Scientist: The target is the Coat F domain protein from Moorella: MDWRDKIRRVLELDQTELALWSEIAAGAPSEKLRAIIRAMMEREREEMRALQSILTSHGGWYPGPAGPSGYPPYSEKD

The starting nanobody, numbered sequentially along its chain, is: QVQLQESGGGLVQAGGSLRLSCTTSGFTFIDYVLSWFRQAPGEEREFVGAIRVSSGSTDYADSVKGRFTISRDNAKNTFYLQMNSLKTEDTAVYYCAARFGFTRGIRNPELYLYWGQGTQVTVSS

This is the structural model for those sequences.
């Protein structure tokens, strides 16, 4: 198990959360509230981009062509 | 630093064809979805179609199904939108975009993290 796999799991949760905020914004009763929610969503997208950058900088995880266990082996190195 | 760059837009007569390209750059390390969106003046961005990188599976808006095809060149980090039988209502700025492929909502532009600058497509009657 690699710490980078845990970051990938955070990204999965963040993507789900972003989808929910998008639904909340669509149902918002005013443009003022909608704007606040969309500002929160932009901060979430920024965090997700930063997490991807961390993975990229540290030899990020790539899915192999294989099925459910397609994660490549990783050397744990700082 | 994922970056997306569209090219291939222009003026075309109704009934004609045009192919757009989207070149990606930066590290690609997980499954993701590449999509085309379009925006006409005064309108919101509209989903056109998407391709999931890992499987090659595609999804298209009903308004373009059968006329537009998405494909990709695995070796060149480029994906394409082939537009046939163009109509004046296809006139718009076309954007390519990328998101992670973990969850549903592929058609929702608010879930996309990376966007190109856009390329204009104008279909004259």
């Amino acid at each position: 198990m690699d710490w980078r796999d845990k970051i990938r799991r955070v990204l999965e949760l963040d993507q789900t959360e972003l989808a929910l905020w998008s639904e909340i914004a669509a149902g918002a009763p005013s443009e003022k509230l909608r704007a606040i929610i969309r500002a929160m969503m932009e901060r979430e997208r920024e965090e997700m981009r930063a997490l991807q950058s961390i993975l990229t900088s540290h030899g990020g995880w790539y899915p192999g062509p294989a099925g459910p266990s397609g994660y490549p082996p990783y050397s744990e190195k700082d | 630093q994922v970056q997306l760059q569209e090219s291939g837009g222009g003026l075309v007569q109704a009934g004609g064809s045009l192919r757009l390209s989207c070149t990606t750059s930066g590290f690609t390390f997980i499954d993701y979805v590449l999509s085309w969106f379009r925006q006409a003046p005064g309108e919101e961005r509209e989903f056109v179609g998407a391709i999931r990188v890992s499987s090659g599976s595609t999804d298209y808006a009903d308004s373009v199904k059968g006329r537009f095809t998405i494909s990709r060149d695995n070796a060149k980090n480029t994906f394409y939108l082939q537009m046939n039988s163009l109509k004046t209502e296809d006139t718009a700025v076309y954007y390519c975009a990328a998101r992670f492929g973990f969850t549903r909502g592929i058609r929702n532009p608010e879930l996309y993290l990376y966007w190109g600058q856009g390329t204009q497509v104008t279909v004259s009657s």

Colleague: Every structure and every effect on binding we discuss is predicted by computation, not measured.

Scientist: What does G to D at position 105 of the binder do? That CDR3 glycine has no steady target contact.

Colleague: Predicted affinity falls sharply, and no reliable bound structure emerges. The contacts don't explain why. The starting design remains the template, our best so far.

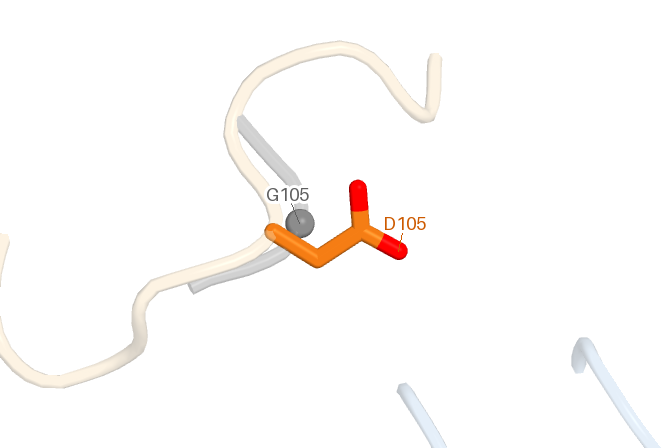
G to D at position 105, with the old side chain gray and the new orange; target residues, blue in other close-ups, are too distant to appear. Dashes in these pictures mark polar contacts in a single prediction; the text follows the consensus of the predictions, so the two can differ.

Scientist: And F to Q at position 100? This CDR3 ring rests against the target's L11, M48 and Q52.

Colleague: That is expected to hurt badly. The candidate can't be placed with confidence, perhaps because a polar amide covers leucine and methionine poorly.

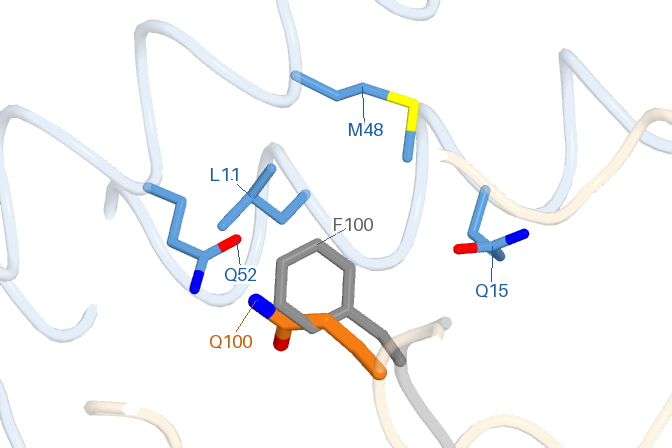
F to Q at position 100, beside target L11, Q15, M48 and Q52.

Scientist: Take F to N at position 102 with L to D at position 113. F102 touches target E12; L113 meets target R45 and M48, with a backbone hydrogen bond to R49.

Colleague: Predicted affinity falls, and the binding geometry is uncertain. Both mutations remove nonpolar surface, so either could be responsible.

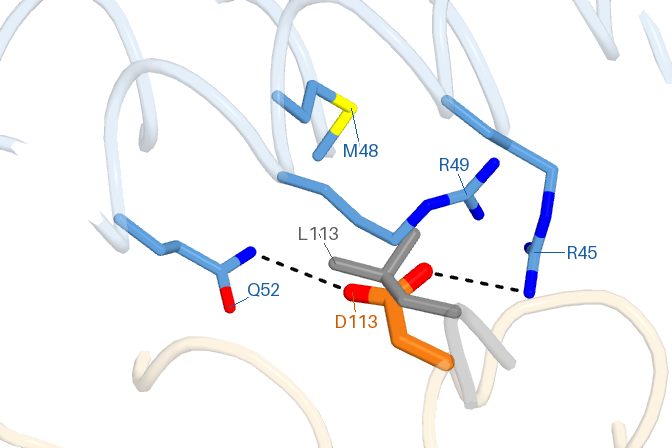
L to D at position 113, near target R45, M48, R49 and Q52.

Scientist: In CDR1, D31 has no lasting partner. What about D to P at position 31?

Colleague: A large loss is predicted, with no dependable placement. Proline might restrict the loop's backbone, but the contacts offer no explanation.

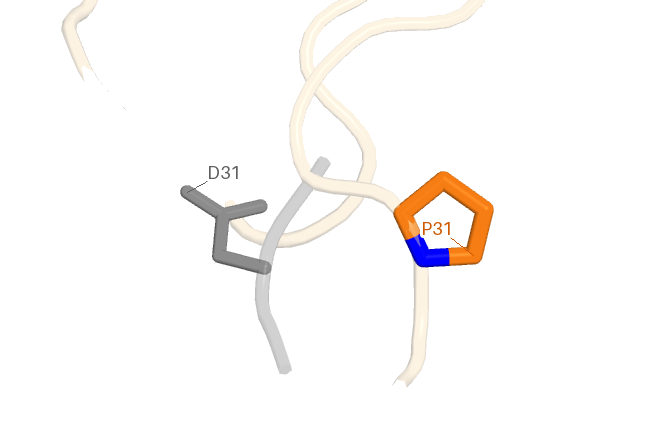
D to P at position 31, with no target residue close enough to show.

Scientist: Suppose we combine F to N at position 29 and L to T at position 113. F29 lies against target W61 and Y62, and L113 against R45 and M48.

Colleague: The pair is expected to hurt greatly. New contacts are unclear, though both smaller, polar replacements probably give up hydrophobic packing.

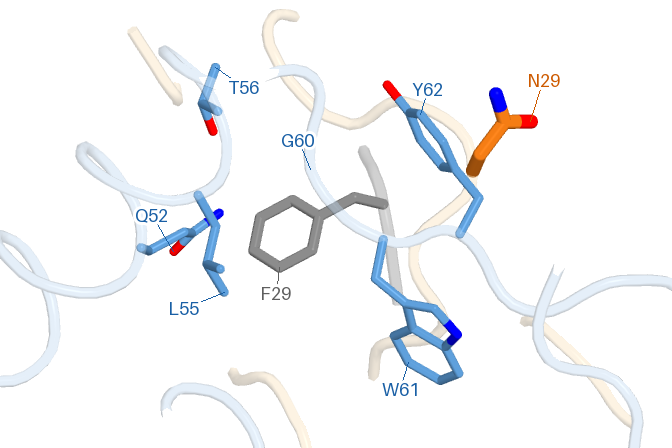
F to N at position 29, with target residues including W61 and Y62.

Scientist: How about T to I at position 28 with F to Y at position 29? T28 has no steady contact, while F29 has those aromatic neighbours.

Colleague: Predicted affinity rises, and this becomes the template. The binder shifts: I28 grazes target W61, and Y29 meets G60 and Y62. The loop may fit that patch better, but neither mutation earns the credit alone.

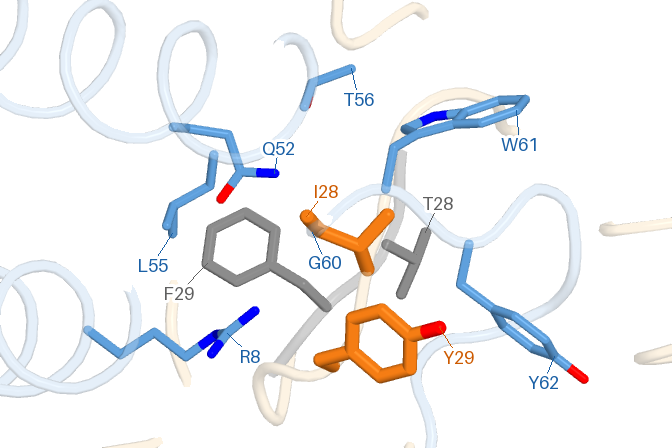
T to I at position 28 and F to Y at position 29, near target G60, W61 and Y62.

Scientist: On that template, what follows from G to R at position 105, where glycine still lacks a partner?

Colleague: Predicted affinity drops steeply, leaving no trustworthy arrangement. No lost contact accounts for it.

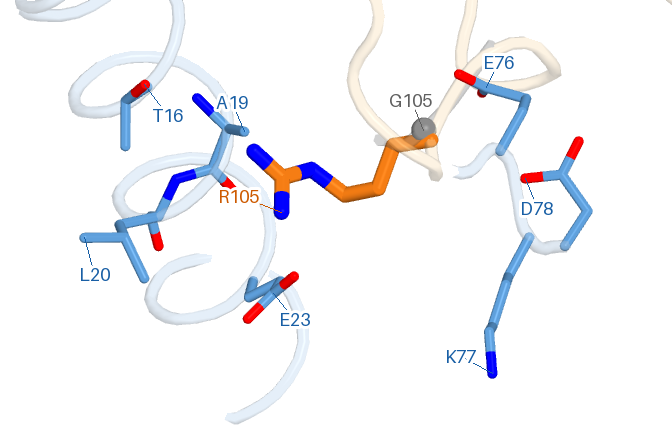
G to R at position 105, with target residues including A19, L20 and E23.

Scientist: Consider I to T at position 28 and F to H at position 100. I28 brushes target W61; F100 touches L11 and Q15, with a backbone hydrogen bond to Q15.

Colleague: Together they are expected to hurt severely, and the placement is unresolved. Histidine may be too polar beside target L11, although the reversal at 28 could contribute.

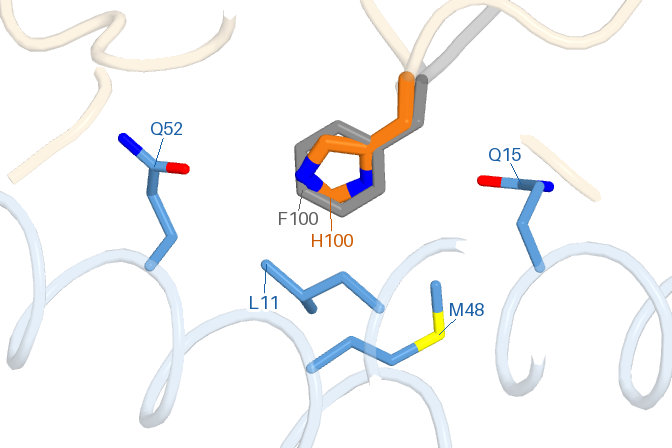
F to H at position 100, beside target L11, Q15, M48 and Q52.

Scientist: What of I to R at position 106 with N to Y at position 108? I106 has no regular contact, and N108 hydrogen-bonds to target S22.

Colleague: Predicted affinity falls a long way, without a convincing complex. Tyrosine may be too bulky to keep that bond; arginine's effect can't be separated.

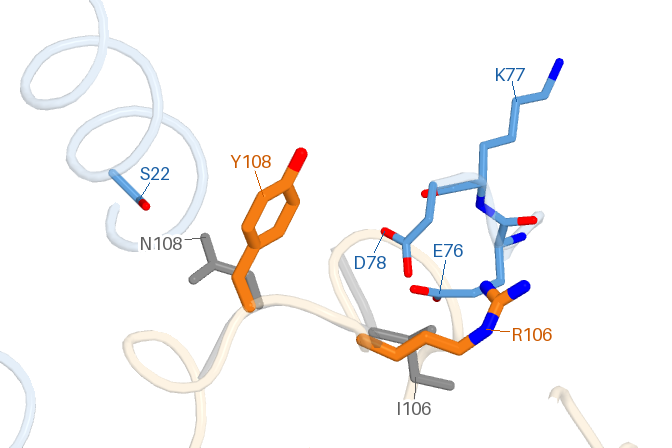
I to R at position 106 and N to Y at position 108, near target S22, E76, K77 and D78.

Scientist: Now Y to F at position 29 and R to S at position 99? Y29 contacts target G60 and Y62, and R99 leans on Q15.

Colleague: These are expected to help, and both enter the template alongside I28. The binder repositions, with F29 against target Q52 and W61, S99 just reaching Q15, and binder Y114 gaining a hydrogen bond to Q52. That reseating may explain the gain, whichever mutation drives it.

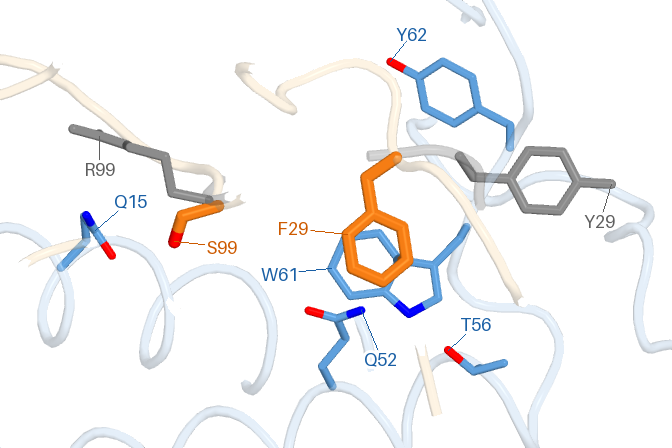
Y to F at position 29 and R to S at position 99, near target Q15, Q52 and W61.

Scientist: And S to M at position 99, where serine only skims target Q15?

Colleague: Predicted affinity rises, so M99 joins the template. Methionine settles against Q15, while the binder shifts and its Y114 loses the hydrogen bond to target Q52. A long, uncharged side chain plausibly supplies the reach serine lacks without arginine's charge.

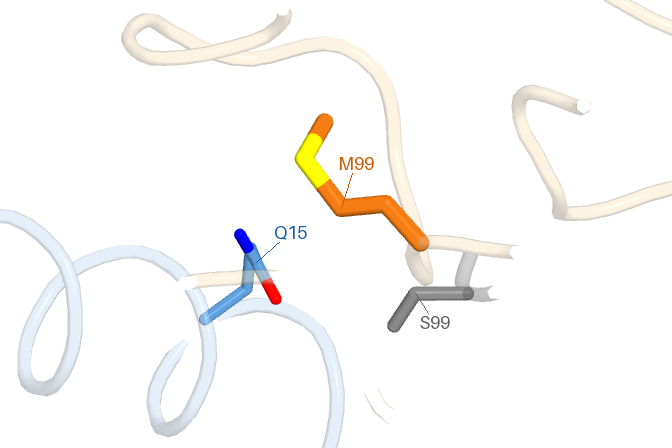
S to M at position 99, beside target Q15.

Scientist: Next is F to L at position 27 with N to T at position 108. F27 lightly touches target T56, and N108 bonds to S22.

Colleague: The predicted loss is large. In the shifted complex, L27 has no steady contact and T108 merely grazes S22. Binder F100 gains target Q52, but binder E110 loses its hydrogen bond to S22 and salt bridge to R38. Disrupting that polar network is a likely cost.

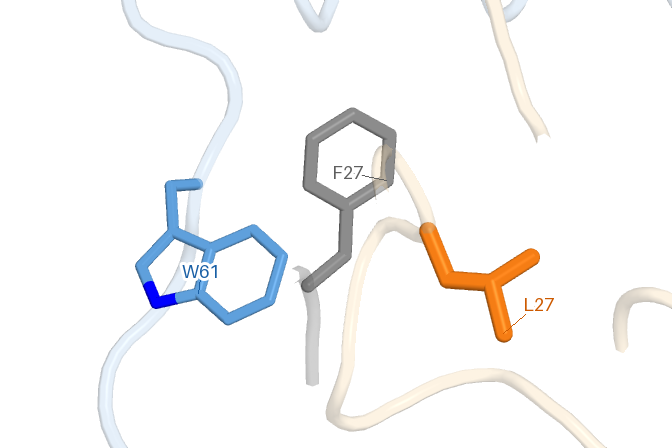
F to L at position 27, with target W61.

Scientist: What about G to D at position 105 together with I to T at position 106? Neither old residue consistently touches the target.

Colleague: Predicted affinity is about level, so the template stays. The binder moves, D105 brushes target A19, and T106 stays free. Gains, including binder F100 meeting target M48, may offset losses, including binder E110's bond to S22. Aspartate's effect here seems to depend on the surrounding sequence.

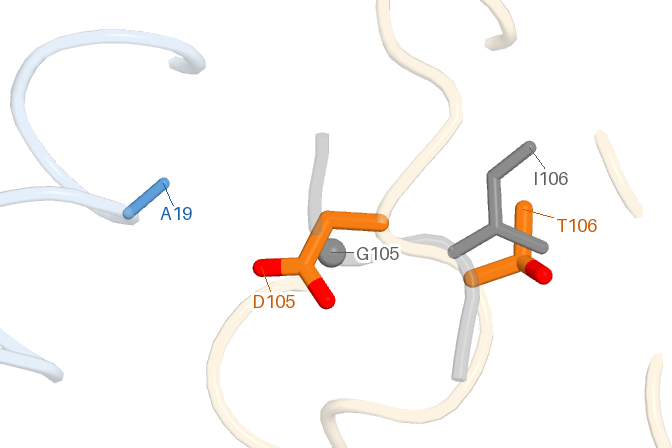
G to D at position 105 and I to T at position 106, near target A19.

Scientist: Try I to T at position 28 with Y to F at position 32. I28 now has no steady partner; Y32 touches and hydrogen-bonds to target Q52.

Colleague: That is expected to hurt. The binder shifts, bringing its F29 and I30 against target R8. Both new residues touch Q52, but F32 makes no hydrogen bond. The missing hydroxyl may matter, though it isn't isolated.

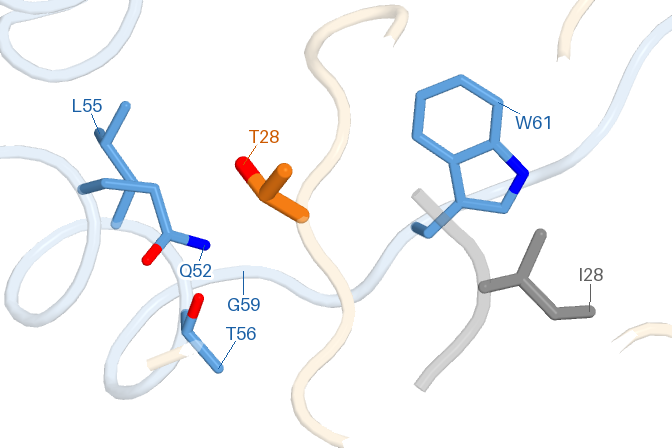
I to T at position 28, with target residues including Q52, T56 and W61.

Scientist: And Y to D at position 32 with F to P at position 100? Y32 has that Q52 bond, and F100 covers target L11 and E12.

Colleague: Predicted affinity falls. After a shift, D32 scarcely reaches Q52, P100 makes a backbone hydrogen bond to target Q15, and binder F102 takes over L11 and E12. That probably compensates only partly for losing two aromatic rings.

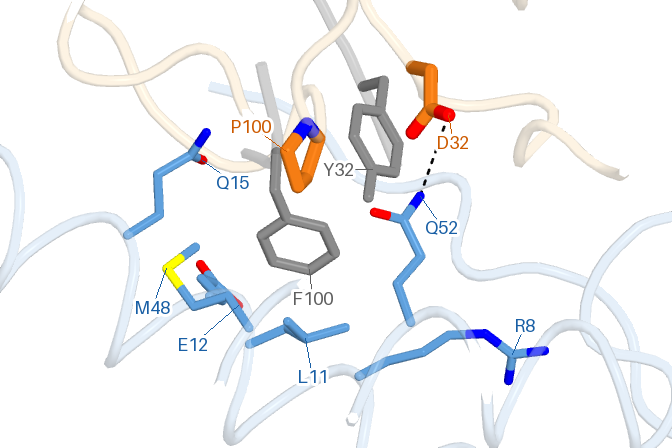
Y to D at position 32 and F to P at position 100, near target L11, E12, Q15 and Q52.

Scientist: How do G to I at position 26 and L to R at position 111 fare? G26 lacks stable contacts; L111 sits on target L18 and A19.

Colleague: They are expected to hurt heavily, and no clear binding mode appears. A charge probably suits that nonpolar patch poorly, though replacing glycine could also strain CDR1.

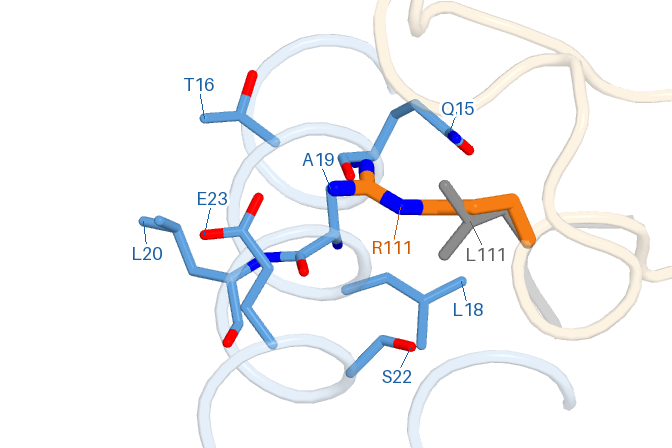
L to R at position 111, with target residues including L18 and A19.

Scientist: Then F to Y at position 27 and F to R at position 100? F27 grazes target T56, and F100 lies over L11 and E12.

Colleague: Predicted affinity plunges, with no reliable geometry to inspect. Arginine may replace the ring poorly despite the nearby glutamate, but Y27 could share the blame.

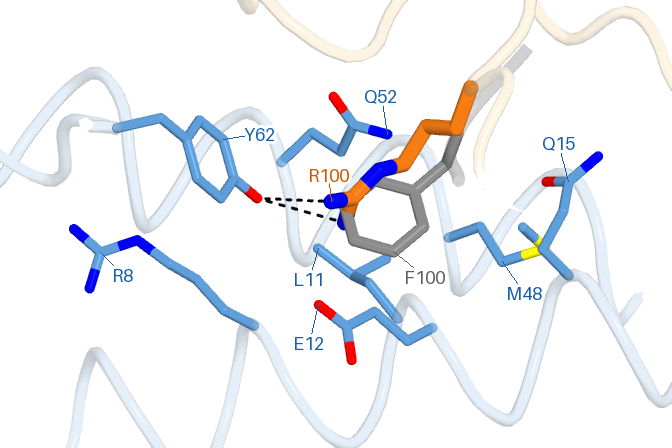
F to R at position 100, with target residues including R8, L11 and E12.

Scientist: What happens with E to D at position 110 and L to W at position 113? E110 engages target S22, R38, M41 and R45; L113 contacts R45, M48 and R49.

Colleague: Predicted affinity falls sharply. Yet D110 keeps the hydrogen bonds and salt bridge, and W113 keeps leucine's partners while adding target L11. The binder shifts and its Y32 loses packing against target Q52, but the contacts hardly explain so large a drop.

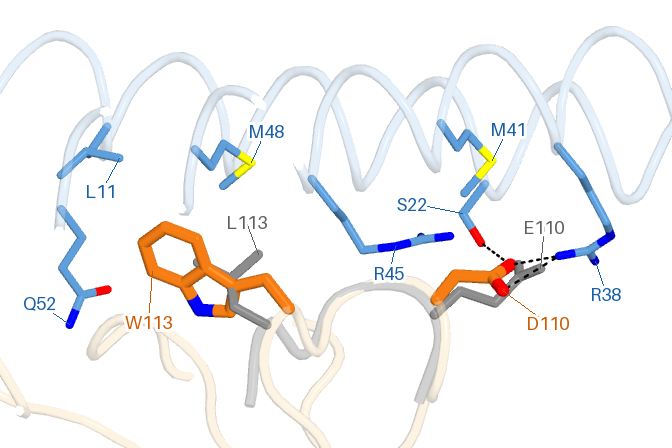
E to D at position 110 and L to W at position 113, near target S22, R38, R45 and M48.

Scientist: Which candidate is best overall?

Colleague: The template carrying T to I at position 28 and R to M at position 99. Its predicted affinity is far above the start's, with moderate confidence in the modelled interface. Its sequence is: QVQLQESGGGLVQAGGSLRLSCTTSGFIFIDYVLSWFRQAPGEEREFVGAIRVSSGSTDYADSVKGRFTISRDNAKNTFYLQMNSLKTEDTAVYYCAAMFGFTRGIRNPELYLYWGQGTQVTVSS

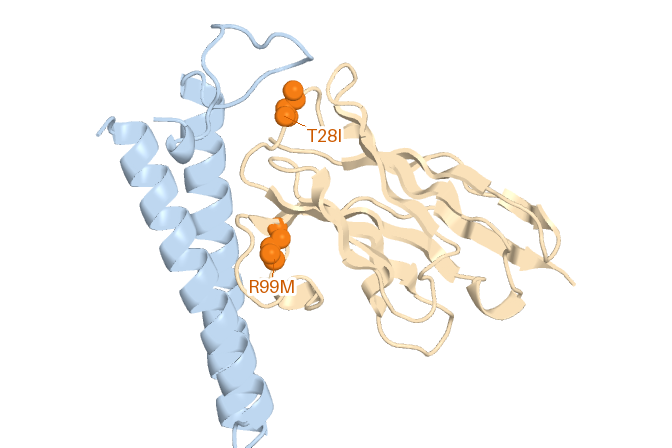
The whole final complex, target pale blue and binder pale orange, with side chains that differ from the start as orange spheres.

Scientist: So what does this target want from a binder?

Colleague: The predictions favor nonpolar CDR3 side chains against its helices: flexible M99 on target Q15, aromatic F100 on L11 and E12, L111 on L18 and A19, and L113 on R45 and M48. Polar links complete the site. Binder Y32 hydrogen-bonds to target Q52, and binder N108 and E110 to S22. Binder D31, R104 and E110 form salt bridges with target R8, E23 and R38, respectively, while binder Y114 rests against R49 and Q52.

They also favor keeping I28, though it never changes alone. They disfavor polar replacements at 100 and proline at 31, and make charge at 105 risky. Paired mutations suggest, less firmly, avoiding charge at 111 and 113 and preserving the size and hydrogen-bonding groups of Y32, N108 and E110.